Fitting a nanobody to a helical surface of a DUF7249 protein

A surface that mixes leucines and aromatic rings with asparagines and acidic residues poses a double problem: a binder must cover the nonpolar groups without stranding the polar ones away from water or a hydrogen-bond partner. The site studied here, on a DUF7249 family protein from Peptoniphilus, was a largely helical surface of this kind.

The target sequence, possibly a single domain, was: MKNTTYNGYKNYNTWNIALWISNNYNLYNLAVDFMNNFKGQAPYKKFIEFLELSNSKTPDNVKYIDNKLSYRELNSFMRDLI

The starting nanobody was: QVQLVESGGGPVEAGGSLRLSCAASGRRIGAYLLAWFRQAPGKEREFLSVLEGYGGRASIADSVKGRFTMSRDPAKITVYLQMNGLKPEDTAVYYCAALDVLLNLSPFIPEDYADWGQGTQVTVSS

Predicted complex (target, then binder):
Amino acid sequence: MKNTTYNGYKNYNTWNIALWISNNYNLYNLAVDFMNNFKGQAPYKKFIEFLELSNSKTPDNVKYIDNKLSYRELNSFMRDLI
Amino acid sequence: QVQLVESGGGPVEAGGSLRLSCAASGRRIGAYLLAWFRQAPGKEREFLSVLEGYGGRASIADSVKGRFTMSRDPAKITVYLQMNGLKPEDTAVYYCAALDVLLNLSPFIPEDYADWGQGTQVTVSS
């Protein structure tokens, strides 16, 4: 059985997070700056906590913290910003 | 909705310095960009600075670059505008403003900000 992907991500929800971080001017610049200063493992959750977005959603109603997300892929996405 | 309270304004002689403070509070305050604007009598609100970074990096308007700096305390709830080398043309009401990072709006345009403080007057005498 073949795993499905959505535009190169595990699922729609994971892709949607990456989309909005990439395409929102303010989120993108904050994410790049965060990654230039962050030294730990697992940057995605720390970035979301830094911005107090843990209870927030994208404009497409996707939660920034959700057990459906691939945090591995979102951490890789964050590292690829720099 | 956030609340913003500026302080630290007042009279100052040309060449002097002032440090403005903005106390910010509200739900999800960490999800807001905090910026300084000013408005001189009869003029439009002018962008001065915005904090854009985790490490405290700010964008500063060219008109005040080298004289004004923006910073924040480690808790991210108070931001400062350090103003050095003040000139009479710096006389204005100085405003703190907040922009929700999720709204994909410009941090440089006063009309894109929904949350403003009441302002603090800075008067620079010659």

All structures and all verdicts on binding came from prediction rather than measurement. Residues are numbered sequentially along each chain, not by an antibody scheme. Each step mutated the template, meaning the best nanobody so far, which was replaced only when a variant improved on it.

Our calculations indicated that mutating alanine 31 to serine, in CDR1, favored complex formation. Serine kept the main-chain hydrogen bond to target Leu51, added another to that residue's backbone, and packed against target Leu51 and Leu53. Binder Arg28 also gained contacts, while framework Lys76 lost a hydrogen bond. A small hydroxyl plausibly suited backbone exposed among leucines, and the variant became the template.

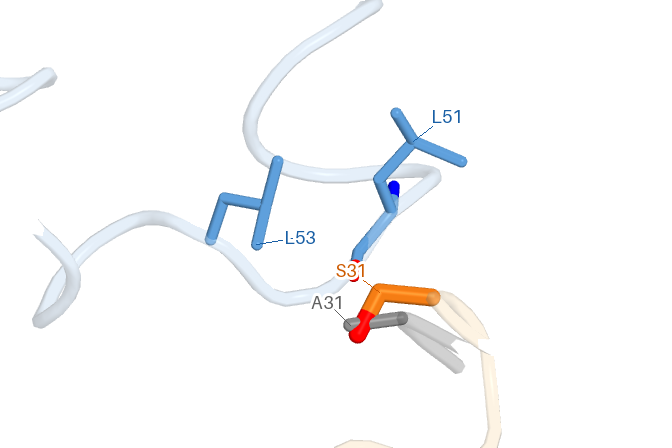
Alanine 31 to serine, with the old side chain in gray, the new one in orange, and target Leu51 and Leu53 in blue. Dashes in these pictures mark polar contacts in a single prediction; only those that persist from model to model count as bonds in the text.

Versus the template, the leucine 33 to threonine variant was predicted to be the weaker binder. This CDR1 leucine had rested on target Asn26 and Leu30, whereas threonine only grazed Asn26, probably being too short to cover the helix.

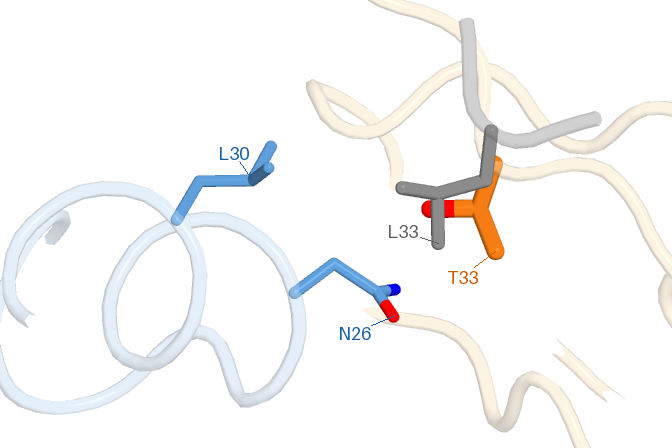
Leucine 33 to threonine, beside target Asn26 and Leu30.

With arginine 28 to histidine in CDR1 and tyrosine 54 to lysine in CDR2, predicted binding was greatly reduced. Histidine gave up most of arginine's packing on target Glu52 and Leu53. Lysine preserved the backbone hydrogen bond to target Asp33 and contact with Phe50, but lost Phe34 and Asn37. A charged chain is likely a poor substitute for a ring beside phenylalanines, although neither mutation was tested alone.

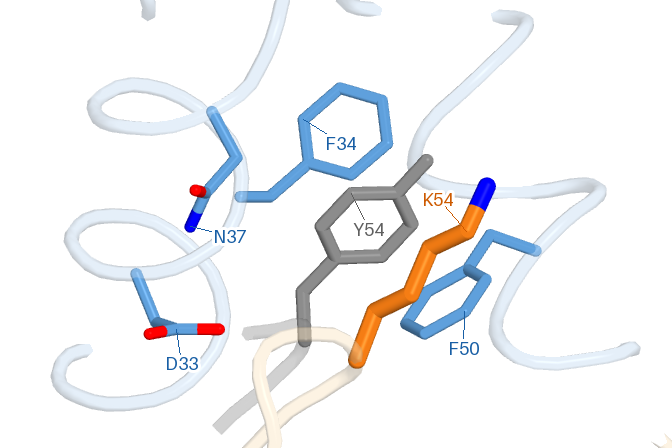
Tyrosine 54 to lysine, with target Asp33, Phe34, Asn37 and Phe50.

The calculations found leucine 102 to isoleucine, in CDR3, neutral toward complex formation. The residue stayed against target Leu53, exchanged Tyr64 for Pro59, and gained a backbone hydrogen bond to Asn24. Binder Arg28 and Ser31 lost packing, which may have offset the gains.

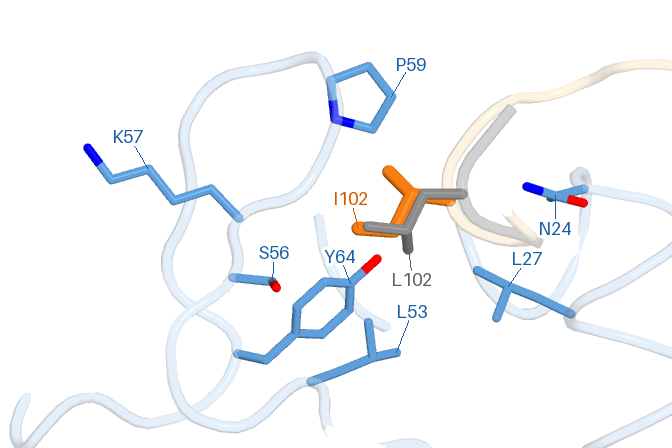
Leucine 102 to isoleucine, among target residues including Asn24, Leu53, Pro59 and Tyr64.

The asparagine 104 to aspartate variant was expected to bind about as well as the template. This CDR3 residue still lay against target Asn24 but lost its hydrogen bond to the Tyr25 backbone, which therefore appeared dispensable.

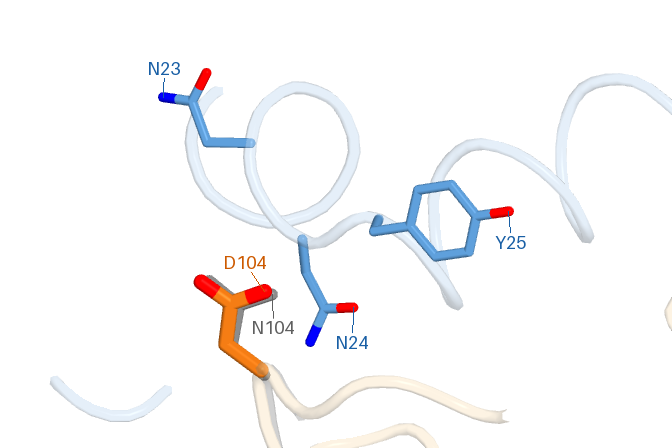
Asparagine 104 to aspartate, with target Asn23, Asn24 and Tyr25.

On mutating leucine 33 to proline, modelled binding was reduced. Proline reached target Asn26 but not Leu30, and binder Ser31 lost its added hydrogen bond. Like threonine, proline thus pointed to the value of covering target Leu30, though it may also have constrained the loop.

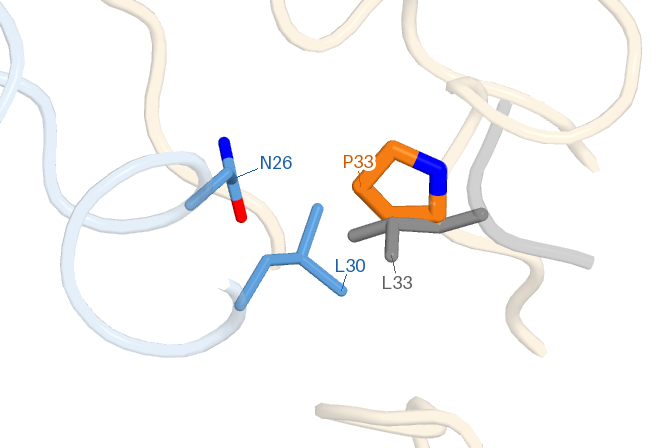
Leucine 33 to proline, beside target Asn26 and Leu30.

By our calculations, glycine 53 to aspartate, in CDR2, neither favored nor disfavored the complex. Both residues merely brushed target Leu30 and Asp33, so the new carboxylate probably engaged too little to matter.

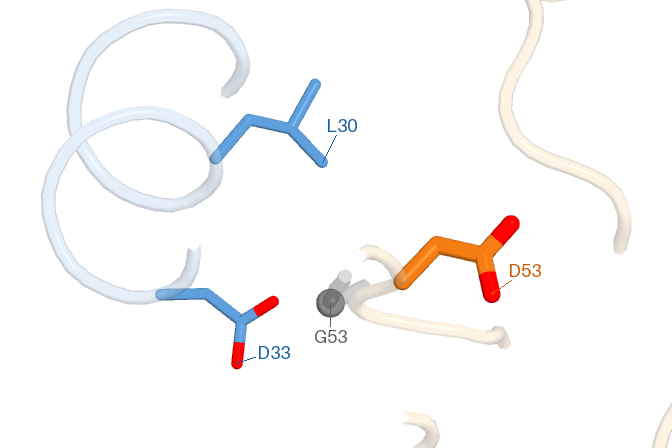
Glycine 53 to aspartate, near target Leu30 and Asp33.

A variant combining glycine 30 to leucine in CDR1 with glutamate 52 to aspartate in CDR2 was predicted to roughly equal the template. Position 30 traded a backbone hydrogen bond to target Glu52 for packing on Phe50, and binder Ser31 lost its packing and main-chain bond. The aspartate met target Leu30 and Asp33 more closely than glutamate had, bringing like charges together. Gains and losses may have cancelled.

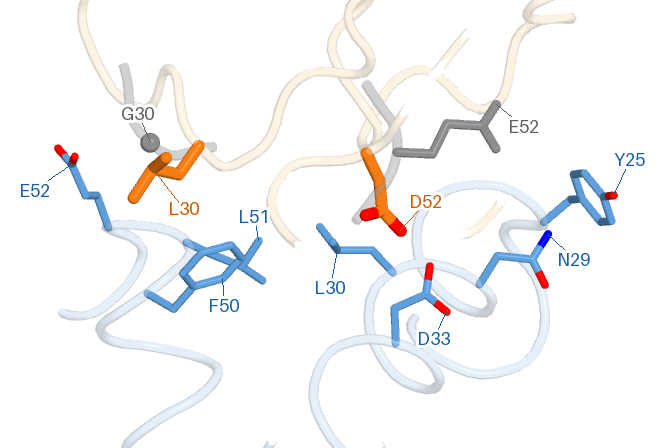
Glutamate 52 to aspartate and glycine 30 to leucine, with target residues including Leu30, Asp33, Phe50 and Glu52.

With glycine 53 to arginine applied, computed binding fell. Arginine packed on target Asp33, which glycine had scarcely reached, so the contacts did not explain the loss. Since aspartate was tolerated, bulk may have been the difficulty.

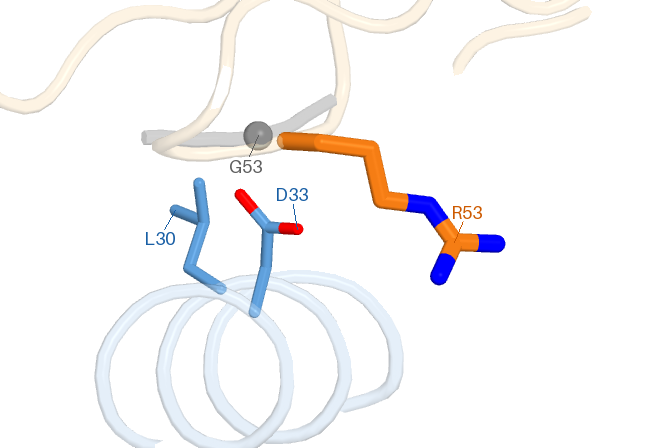
Glycine 53 to arginine, near target Leu30 and Asp33.

Our calculations indicated that glutamate 52 to leucine together with glycine 55 to serine, both in CDR2, favored complex formation. Serine retained the backbone hydrogen bond to target Asp33 and added one from its hydroxyl, a natural partner for a carboxylate. Leucine, like glutamate, made only glancing contact, but removed a negative charge near that acid. Binder Tyr54 also reached target Phe38, and binder Leu102 reached target Leu27. Both mutations entered the template, their separate contributions unresolved.

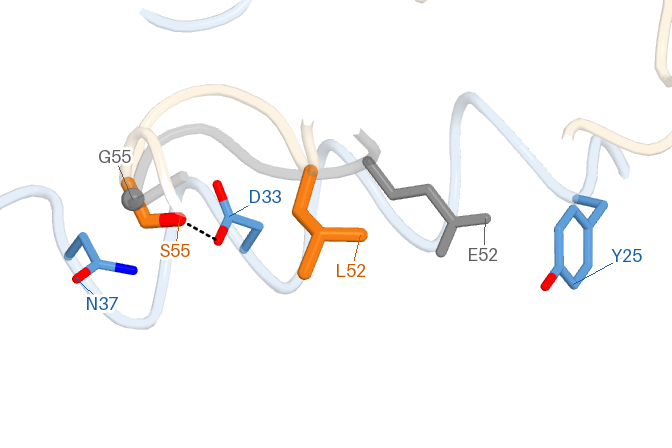
Glycine 55 to serine and glutamate 52 to leucine, with target Tyr25, Asp33 and Asn37.

Against this new template, the leucine 52 to aspartate variant was predicted to be a comparable binder. Contact with target Leu30 remained marginal, and binder Tyr54 lost Phe38. Tolerance of an acid here suggested, without proving, that the preceding gain owed more to Ser55 than to charge removal. Leucine was retained.

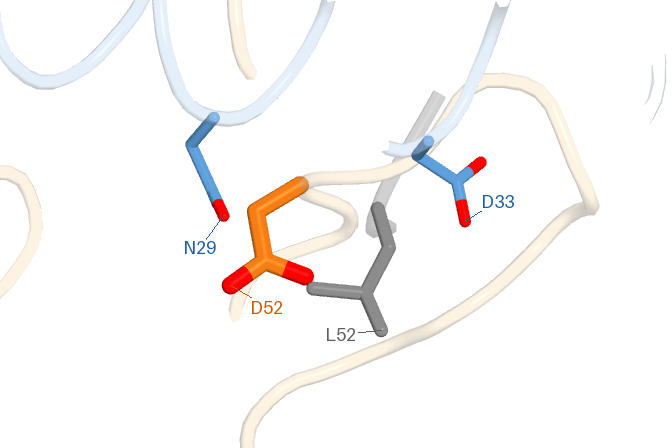
Leucine 52 to aspartate, near target Asn29 and Asp33.

With valine 101 to histidine, in CDR3, predicted binding dropped sharply. Valine had sat against target Asn26, Leu27 and Leu30 while its backbone bonded to Asn24. The variant could not be placed reliably on the target, leaving no contacts to compare, but a larger, polar ring may simply not have fitted.

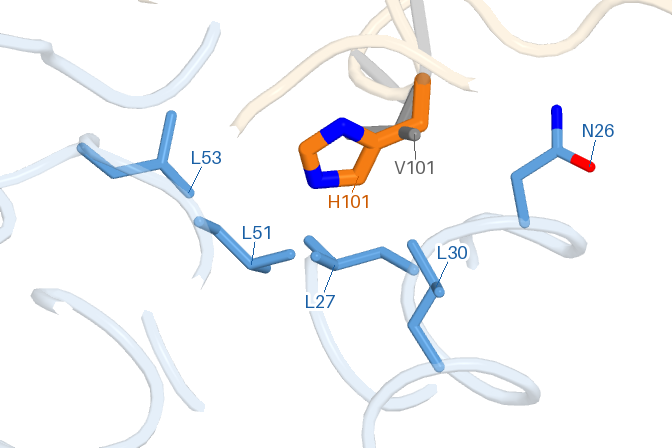
Valine 101 to histidine, with target residues including Asn26, Leu27 and Leu30.

In the calculations, glycine 30 to phenylalanine disfavored complex formation. Like leucine earlier, it replaced the backbone bond to target Glu52 with packing on Phe50 and cost binder Ser31 its main-chain bond. This time binder Tyr54 also lost target Phe34 and Asn37, suggesting that the new ring disturbed the tyrosine's seating.

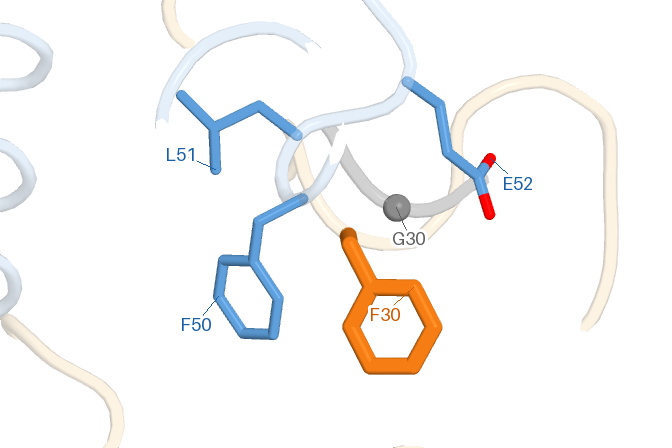
Glycine 30 to phenylalanine, beside target Phe50, Leu51 and Glu52.

Relative to the template, a variant pairing leucine 33 to proline with glycine 53 to phenylalanine was predicted to be a far weaker binder. Proline kept no stable contact where leucine had covered target Asn26 and Leu30, while phenylalanine pressed on the charged target Asp33. Both could have contributed, given the earlier results for proline at 33 and a large residue at 53.

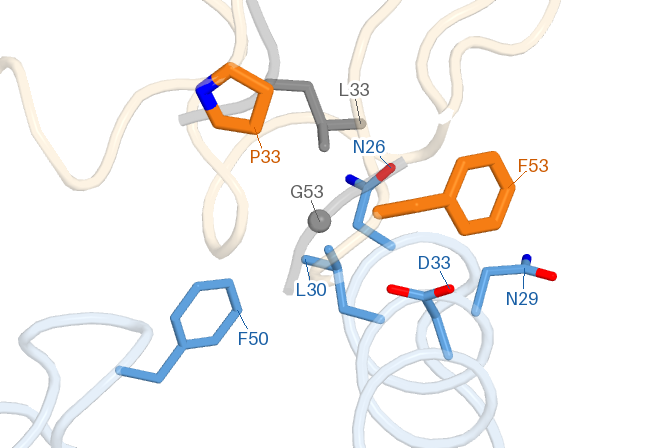
Glycine 53 to phenylalanine and leucine 33 to proline, with target residues including Asn26, Leu30 and Asp33.

With valine 101 to alanine applied, modelled binding was enhanced. Alanine surrendered the packing on target Asn26, Leu27 and Leu30 but kept the backbone bond to Asn24. New backbone hydrogen bonds joined binder Leu103 to target Asn26 and binder Ile29 to target Glu52. A smaller side chain may have let the loops settle closer, consistent with the histidine result. This variant became the template.

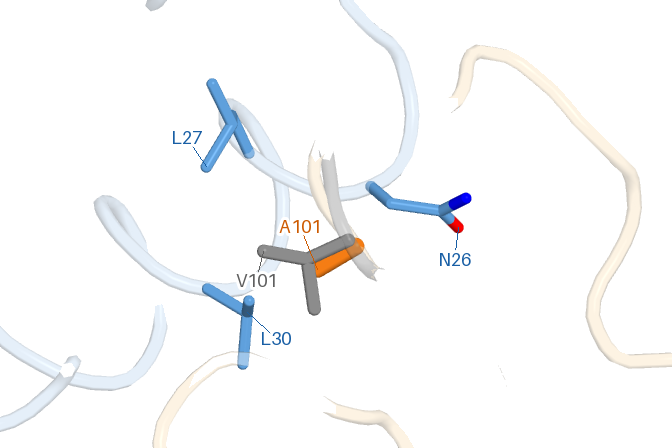
Valine 101 to alanine, with target Asn26, Leu27 and Leu30.

Our calculations showed isoleucine 29 to leucine, in CDR1, to be neutral toward complex formation. Both isomers bonded to target Glu52 through the backbone, an interaction presumably indifferent to their branching. Isoleucine stayed.

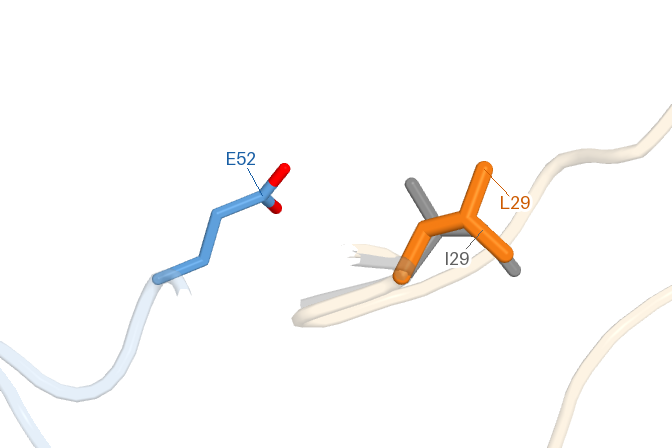
Isoleucine 29 to leucine, beside target Glu52.

Compared with the template, the asparagine 104 to leucine variant was expected to bind more weakly. Leucine kept contact with target Asn24 and added Trp20, but lost the bond to the Tyr25 backbone. Aspartate had lost that bond without penalty, so the cause may instead have been lost polarity or more distant shifts: binder Ile29 lost its bond to target Glu52, and binder Tyr54 left Phe34 and Phe38.

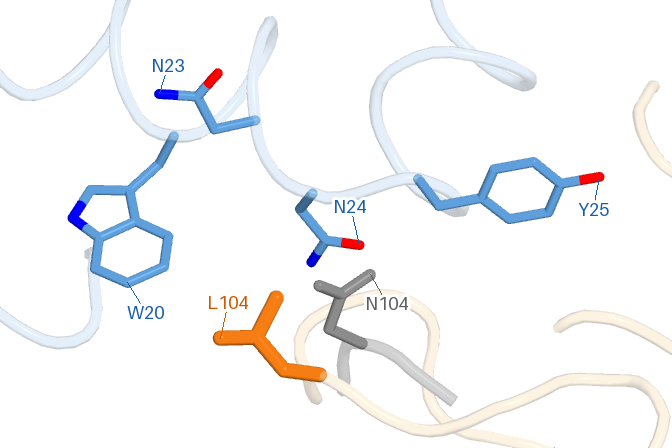
Asparagine 104 to leucine, with target Trp20, Asn23, Asn24 and Tyr25.

The best design overall carried alanine 31 to serine, glutamate 52 to leucine, glycine 55 to serine and valine 101 to alanine. Its interface was modelled with confidence, and its predicted binding was far better than that of the starting nanobody.

Its sequence was: QVQLVESGGGPVEAGGSLRLSCAASGRRIGSYLLAWFRQAPGKEREFLSVLLGYSGRASIADSVKGRFTMSRDPAKITVYLQMNGLKPEDTAVYYCAALDALLNLSPFIPEDYADWGQGTQVTVSS

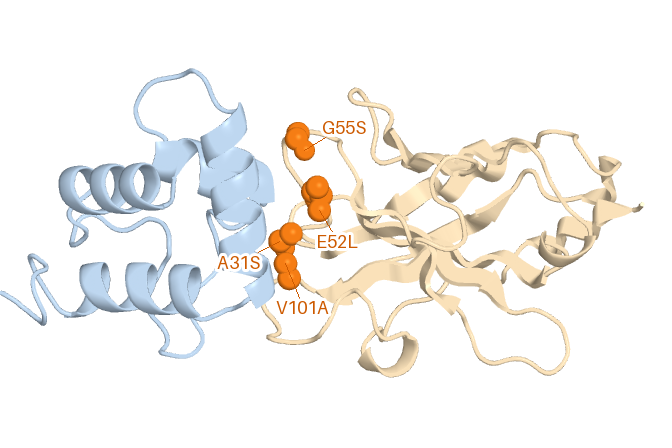
The final complex, with the target in pale blue, the binder in pale orange, and side chains that differ from the start as orange spheres.

The predictions favored a binder that lays its backbone against the target's polar groups and reserves large side chains for nonpolar patches. In CDR1, this meant backbone bonds from positions 29 to 31 to target Leu51 and Glu52, a small hydroxyl at 31, and a leucine at 33 long enough to cover target Leu30. In CDR2, the favored arrangement set Tyr54 against target Phe34, Phe38 and Phe50, with Ser55 bonded to target Asp33; position 52 was permissive. CDR3 did best with a small residue at 101, an aliphatic one at 102 and a polar one at 104, its backbone bonded to target Asn24 and Asn26 and its Pro107 resting on target Tyr25. The predictions argued against phenylalanine at binder position 30, threonine or proline at 33, bulk at 53, histidine at 101, leucine at 104, and the combination of histidine at 28 with lysine at 54.